A tyrosine beside a tryptophan marks this site on a HEPN domain-containing protein from Dehalococcoides, forming an aromatic patch on a surface rich in arginines. A 63-residue minibinder meets it with its first and third helices and an acidic tail.

Target: MDLKNLLNDGRIKEHTPSKQEIKQLLAVFDRDITDAQIEILSTDRKFSTAYNAALTIARIALVSSGYRITGEGSHYWTIQALTFILPLDTSMIRKFDKFRQKRNISGYEMTGMISEQDTKEMIDLAREIHSVVLKWLSENHPEFI

Starting binder: QMTDEEEDEAVYRAVFAYDRYKRADKNTPAGRRARREFERRLRKAGFKSERELLEFLDDDDDQ

Computed backbone of the complex, before any changes:
Amino acid sequence: MDLKNLLNDGRIKEHTPSKQEIKQLLAVFDRDITDAQIEILSTDRKFSTAYNAALTIARIALVSSGYRITGEGSHYWTIQALTFILPLDTSMIRKFDKFRQKRNISGYEMTGMISEQDTKEMIDLAREIHSVVLKWLSENHPEFI
Amino acid sequence: QMTDEEEDEAVYRAVFAYDRYKRADKNTPAGRRARREFERRLRKAGFKSERELLEFLDDDDDQ
Repeated sequence: MDLKNLLNDGRIKEHTPSKQEIKQLLAVFDRDITDAQIEILSTDRKFSTAYNAALTIARIALVSSGYRITGEGSHYWTIQALTFILPLDTSMIRKFDKFRQKRNISGYEMTGMISEQDTKEMIDLAREIHSVVLKWLSENHPEFI
Repeated sequence: QMTDEEEDEAVYRAVFAYDRYKRADKNTPAGRRARREFERRLRKAGFKSERELLEFLDDDDDQ
């Protein structure tokens, strides 16, 4: 599996990025990561908000590279595609996908409850991916920052 | 036990086989072969059913 396979199979599509689009996505991340740290929110709400922040910053990497995600399993394919774009540790990708799976369970089934530790780790992971993406943008796509 | 990379490839191959199976005419020998290949790939990826694969991939909100 590689980006060419994902493109040919319709999991991602070619996309022409713009600076305005990237700035808007960065602003969404900033809002969501701030909201995820509001102390009085429920654990599940904080987890979901931090997860969405991580997904938004991952989408910046794809869009900046000239792609966008479409179709079913978009979260899964977004996370898988990161391995070909960003210098992320394998452990970070596995953790992100495990949290994707927990979010699916939490959203539709009550059997996979989210712990406070899960939420802390989701917030930390979103911040880590954000830091990697900002550095990667400055080095590879300075036109968007 | 499979590595993380082997698991990712297995899921990719199962989804690829799923697409072929769903496009095939189930009432032909080729369609029956596509179904058997999908079922084989599905089990290799660790899923018990088509529904379990689709739930694994499902998003609970818009992108």

Structures and outcomes here are computed, not measured, with each change judged from a predicted interface. Every mutant is built from the best design so far and compared with it. Residues belong to the binder unless labelled as the target's.

## D8W and D59H

What if rings replace aspartates in helix 1 and the tail?

Result: The mutant is expected to be a weaker binder. D8 had formed a salt bridge with target R94, and D59 had hydrogen-bonded to target S74 and H75. The mutant cannot be placed reliably, so its contacts are unknown.

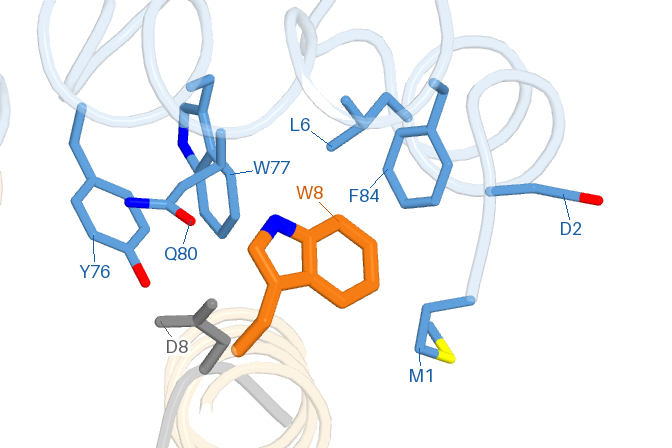
D8W near target Y76, W77 and Q80, with the old side chain gray, the new orange and target residues blue. Here and below, any dashes link polar atoms that lie close in one sampled model; the text counts only contacts that most of the models share.

## D8N, D59S and D60N

Can neutral polar groups stand in for these acids?

Result: Much weaker binding is predicted, with no dependable pose. Losing the charges that paired D8 with target R94 and D60 with target R103 may contribute.

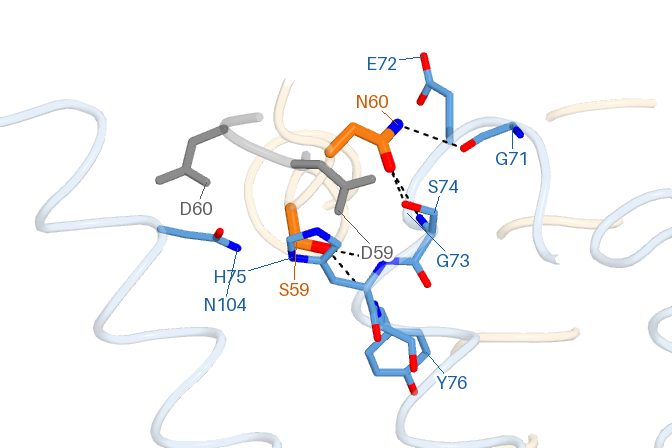
D59S and D60N near target S74, H75 and N104.

## D4E, F16R and K22R

How does helix 1 fare with a longer acid and two new arginines?

Result: A stronger binder is expected, and all three changes carry forward. E4 adds a salt bridge to target R94, and R16 adds one to target D9, where phenylalanine only packed. Either pairing could help. Position 22 makes no lasting contact.

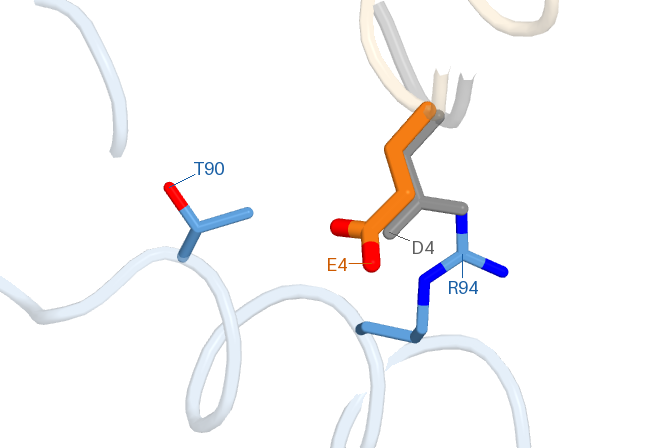
D4E beside target T90 and R94.

## L57M, D59S and Q63H

What happens when helix 3 and the tail change together?

Result: This mutant is expected to bind far more weakly. Its placement is uncertain, but it alters both L57, which rested against target Y76, and the hydrogen-bonding D59.

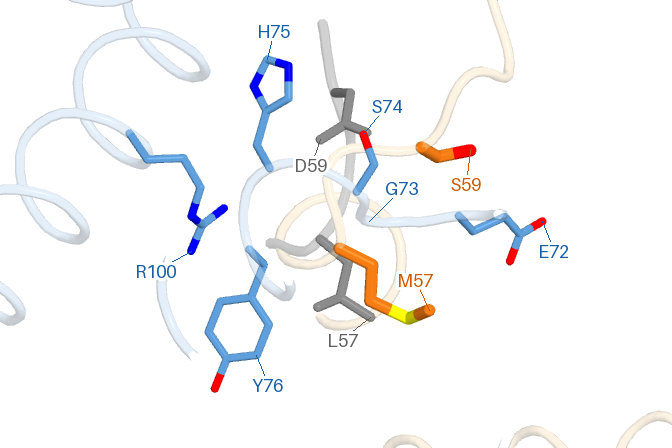
D59S and L57M, overlaid on the earlier pose, near target S74, H75 and Y76.

## E55T, F56E and D58V

Can the acids around the end of helix 3 be rearranged?

Result: The prediction is a much weaker binder, without a trustworthy pose. F56 had lain against target Y76 and Q101, packing that glutamate probably cannot reproduce.

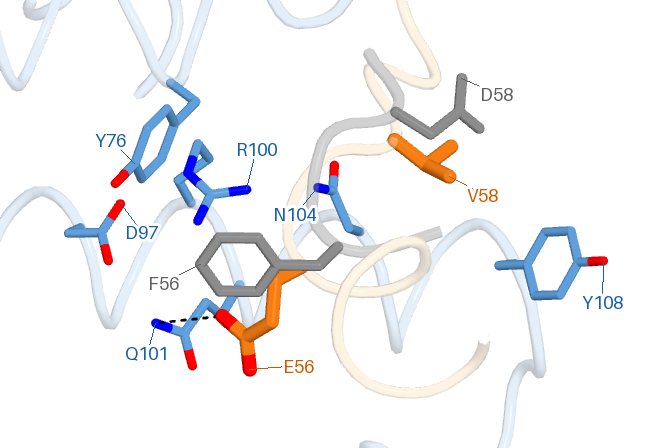
F56E and D58V near target Y76, Q101 and N104.

## V11D, R16W and A30E

What about tryptophan at 16, with new acids in helices 1 and 2?

Result: Binding is expected to weaken. W16 lies against target L6, D9 and W77 but cannot keep the salt bridge. The binder shifts, D11 only grazes target Y76 where valine packed, and E30 has no steady partner.

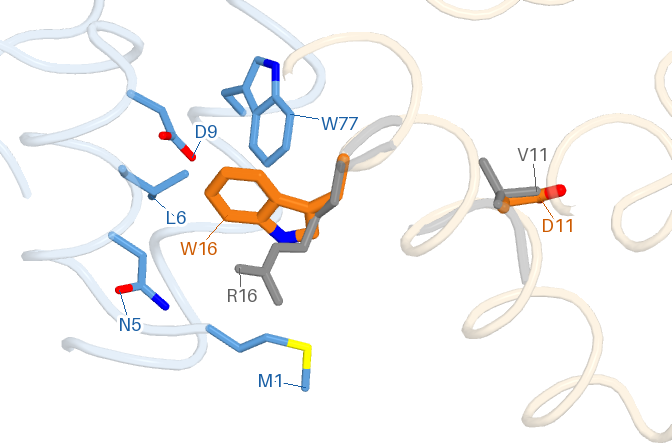
R16W and V11D, with the old binder overlaid on the new pose, and target L6, D9 and W77.

## V15A and R16F

Suppose position 15 shrinks and phenylalanine returns at 16?

Result: A weaker binder is predicted. A15 still touches target W77, whereas F16 gives up the charge pairing with target D9, a plausible cause. D60 also loses its bridge to target R103.

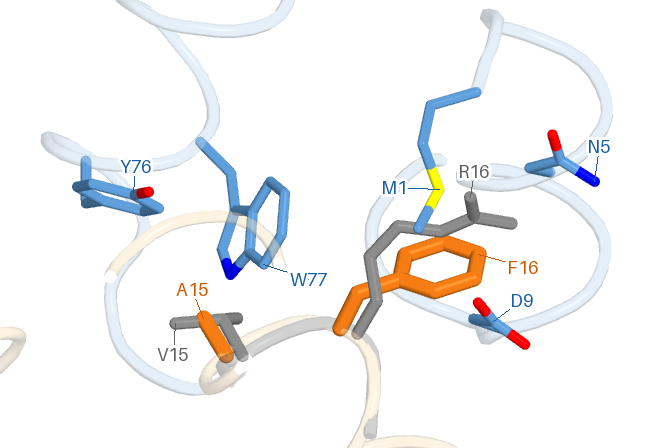
R16F and V15A, with the old binder overlaid on the new pose, near target D9 and W77.

## D58A and D59N

Does the start of the tail need its charge?

Result: The mutant is expected to bind more weakly. A58 keeps the backbone hydrogen bond to target N104. N59 still bonds to target S74 and H75 but packs less extensively, and D60's bridge to target R103 disappears.

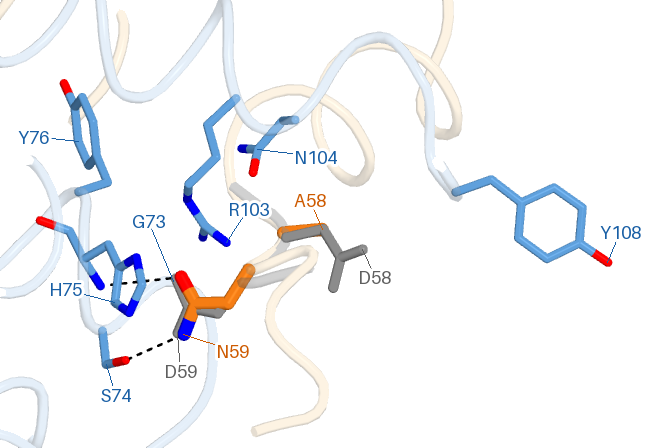
D59N and D58A near target S74, H75 and N104.

## V15I, T28S and D60F

What do larger hydrophobic groups do, alongside a loop serine?

Result: Predicted binding weakens. I15 reaches target Y76, and F60 trades the salt bridge with target R103 for a backbone hydrogen bond and added packing against target G107 and Y108. Packing lost by V11 and Y12 may outweigh these gains.

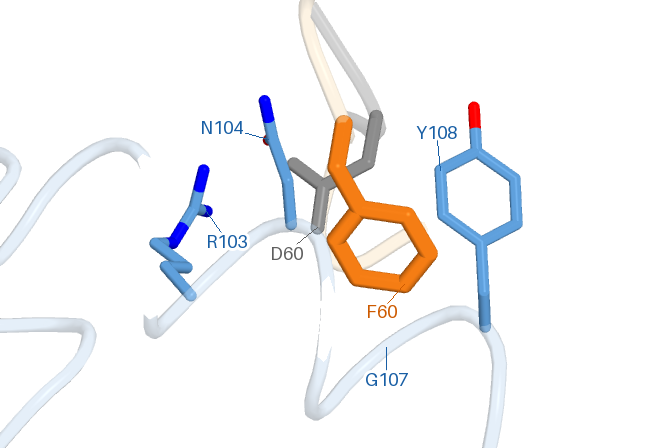
D60F among target R103, N104, G107 and Y108.

## E4D, V11N and R16F

How do two reversions combine with asparagine at 11?

Result: Together they are expected to make a weaker binder. The bridges from positions 4 and 16 to target R94 and D9 vanish, the pose moves, and N11 merely brushes target Y76.

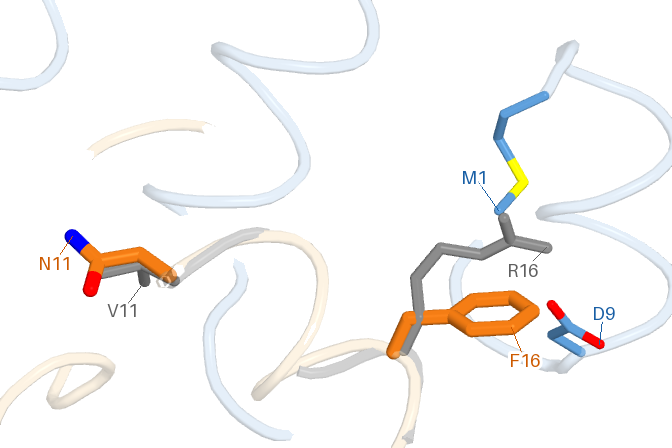
R16F and V11N, with the old binder overlaid on the new pose, and target M1 and D9.

## D19A, D61Y and Q63R

What if helix 1 and the tail both become less negative?

Result: A far weaker binder is expected, and no reliable pose emerges. Only D19 had a steady partner, target R11, so that salt bridge is the leading suspect.

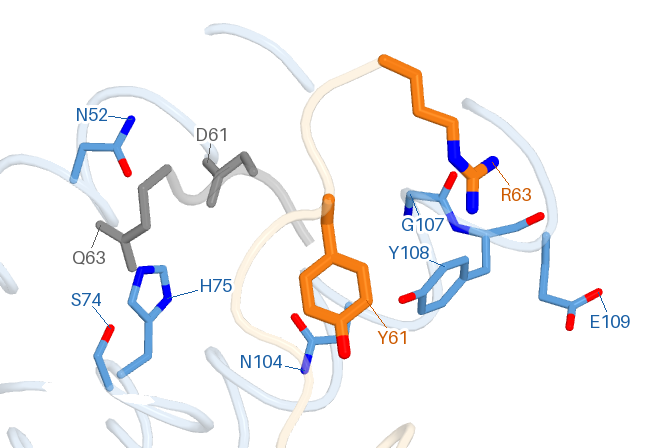
D61Y and Q63R, overlaid on the earlier pose, near target H75, N104 and Y108.

## E4Y, D8H and V15E

Can helix 1 take two rings and an acid at 15?

Result: The mutant is predicted to be a weaker binder. Y4 and H8 hydrogen-bond to target Q80, and E15 pairs with target R11. However, position 4's bridge to target R94 and D59's hold on target S74 are lost, perhaps at greater cost.

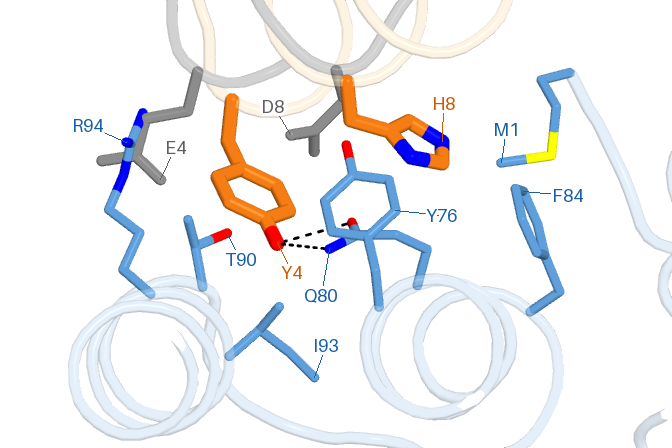
E4Y and D8H near target Q80, I93 and R94.

## E4D, E7I and R20L

What comes of shortening one helix 1 acid and making two charged positions hydrophobic?

Result: Expected binding is about the same, and the changes are not kept. D4 still pairs with target R94, possibly covering for E7's lost bridge to it. Position 20 has no steady contact either way.

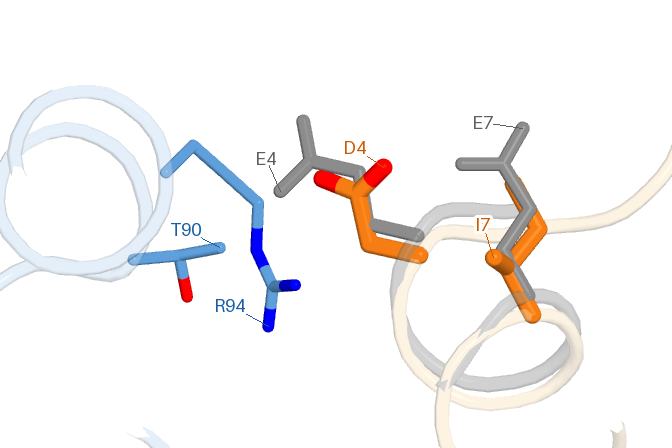
E4D and E7I beside target T90 and R94.

## E4D, E55A and F56M

Can methionine replace helix 3's F56 while two acids also change?

Result: Far weaker binding is expected, with no convincing placement. E4D was just tolerated and E55 hardly touched the target, which suggests the ring against target Y76 and Q101 matters.

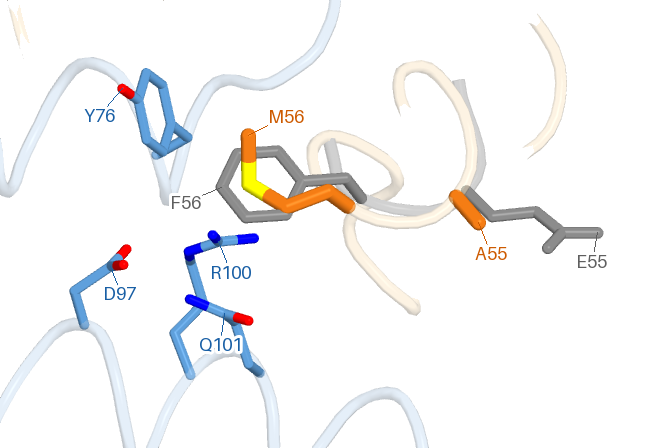
F56M and E55A near target Y76, R100 and Q101.

## Y12F, V15A and R20Q

What if three helix 1 side chains are trimmed?

Result: This is expected to be a stronger binder and becomes the best design so far. F12 loses tyrosine's hydrogen bond to target D9 but adds packing against target L6, a natural partner for a nonpolar ring. A15 stays against target W77, and its backbone bonds to target R11. Q20 has no steady contact.

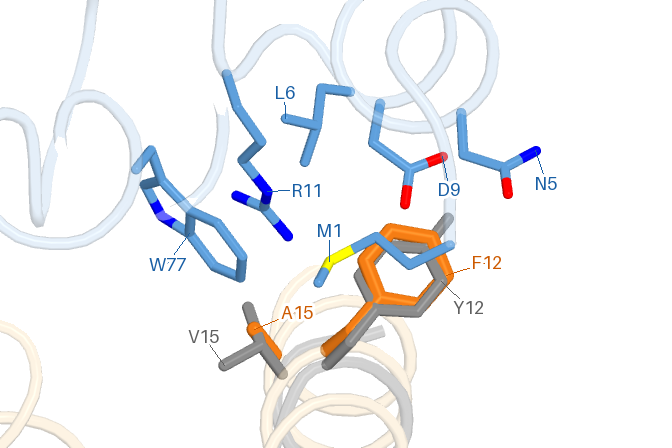
Y12F and V15A near target L6, D9, R11 and W77.

## R16Q, D19E and D58S

How do polar swaps in helix 1 and the tail play out?

Result: They give a weaker predicted binder. E19 keeps the bridge to target R11 and S58's backbone bonds to target N104, but the pose shifts and Q16 loses the bridge to target D9, again suggesting that charge matters there.

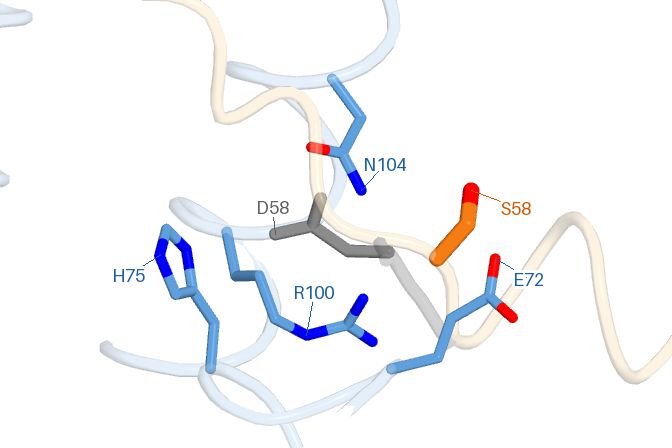
D58S near target H75, R100 and N104.

## D8S and V11D

What if an aspartate moves one turn along helix 1, leaving serine behind?

Result: Stronger binding is expected, and both changes stay. S8 touches target R94 without the former salt bridge, and D11 only skims target Y76. These contacts don't explain the gain. The shifted pose might, since F12 now reaches target Q80 and F84, although E4 loses target R94.

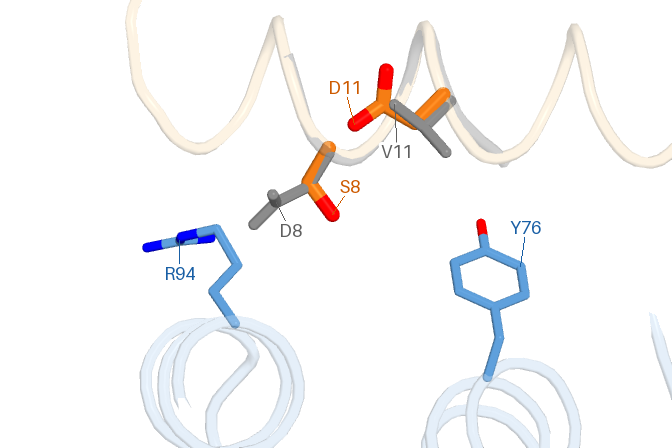
D8S and V11D, with the old binder overlaid on the new pose, near target Y76 and R94.

## What the target wants

That mutant is the best overall and is expected to be a far stronger binder than the start. It carries D4E, D8S, V11D, Y12F, V15A, F16R, R20Q and K22R.

Final binder: QMTEEEESEADFRAARAYDQYRRADKNTPAGRRARREFERRLRKAGFKSERELLEFLDDDDDQ

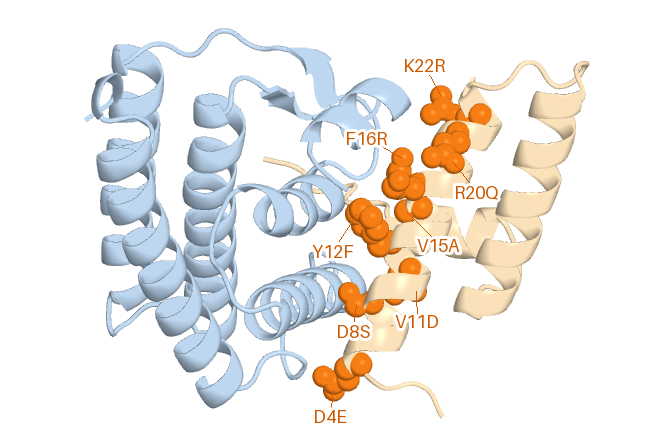
The final complex, with the target pale blue, the binder pale orange and side chains that differ from the start as orange spheres.

Because changes came in groups, preferences at single positions are inferences. On helix 1, the predictions favor phenylalanine at 12 against target M1, W77, Q80 and F84, with a small alanine fitting at 15. They also favor complementary charges: arginine at 16 for target D9 and an acid at 19 for target R11. Q20 and R23 add hydrogen bonds to target D9.

On helix 3, they favor aromatic F56 and hydrophobic L57 against target Y76. In the tail they favor acids, especially D59, which bonds to the backbone of target H75 and Y76 and pairs with target R100, while D61 pairs with target R103.

The changes to avoid are replacements of R16, F56 or D59, and loss of the tail's negative charge. Every mutant with one of these is predicted to bind more weakly, even when it gains contacts elsewhere.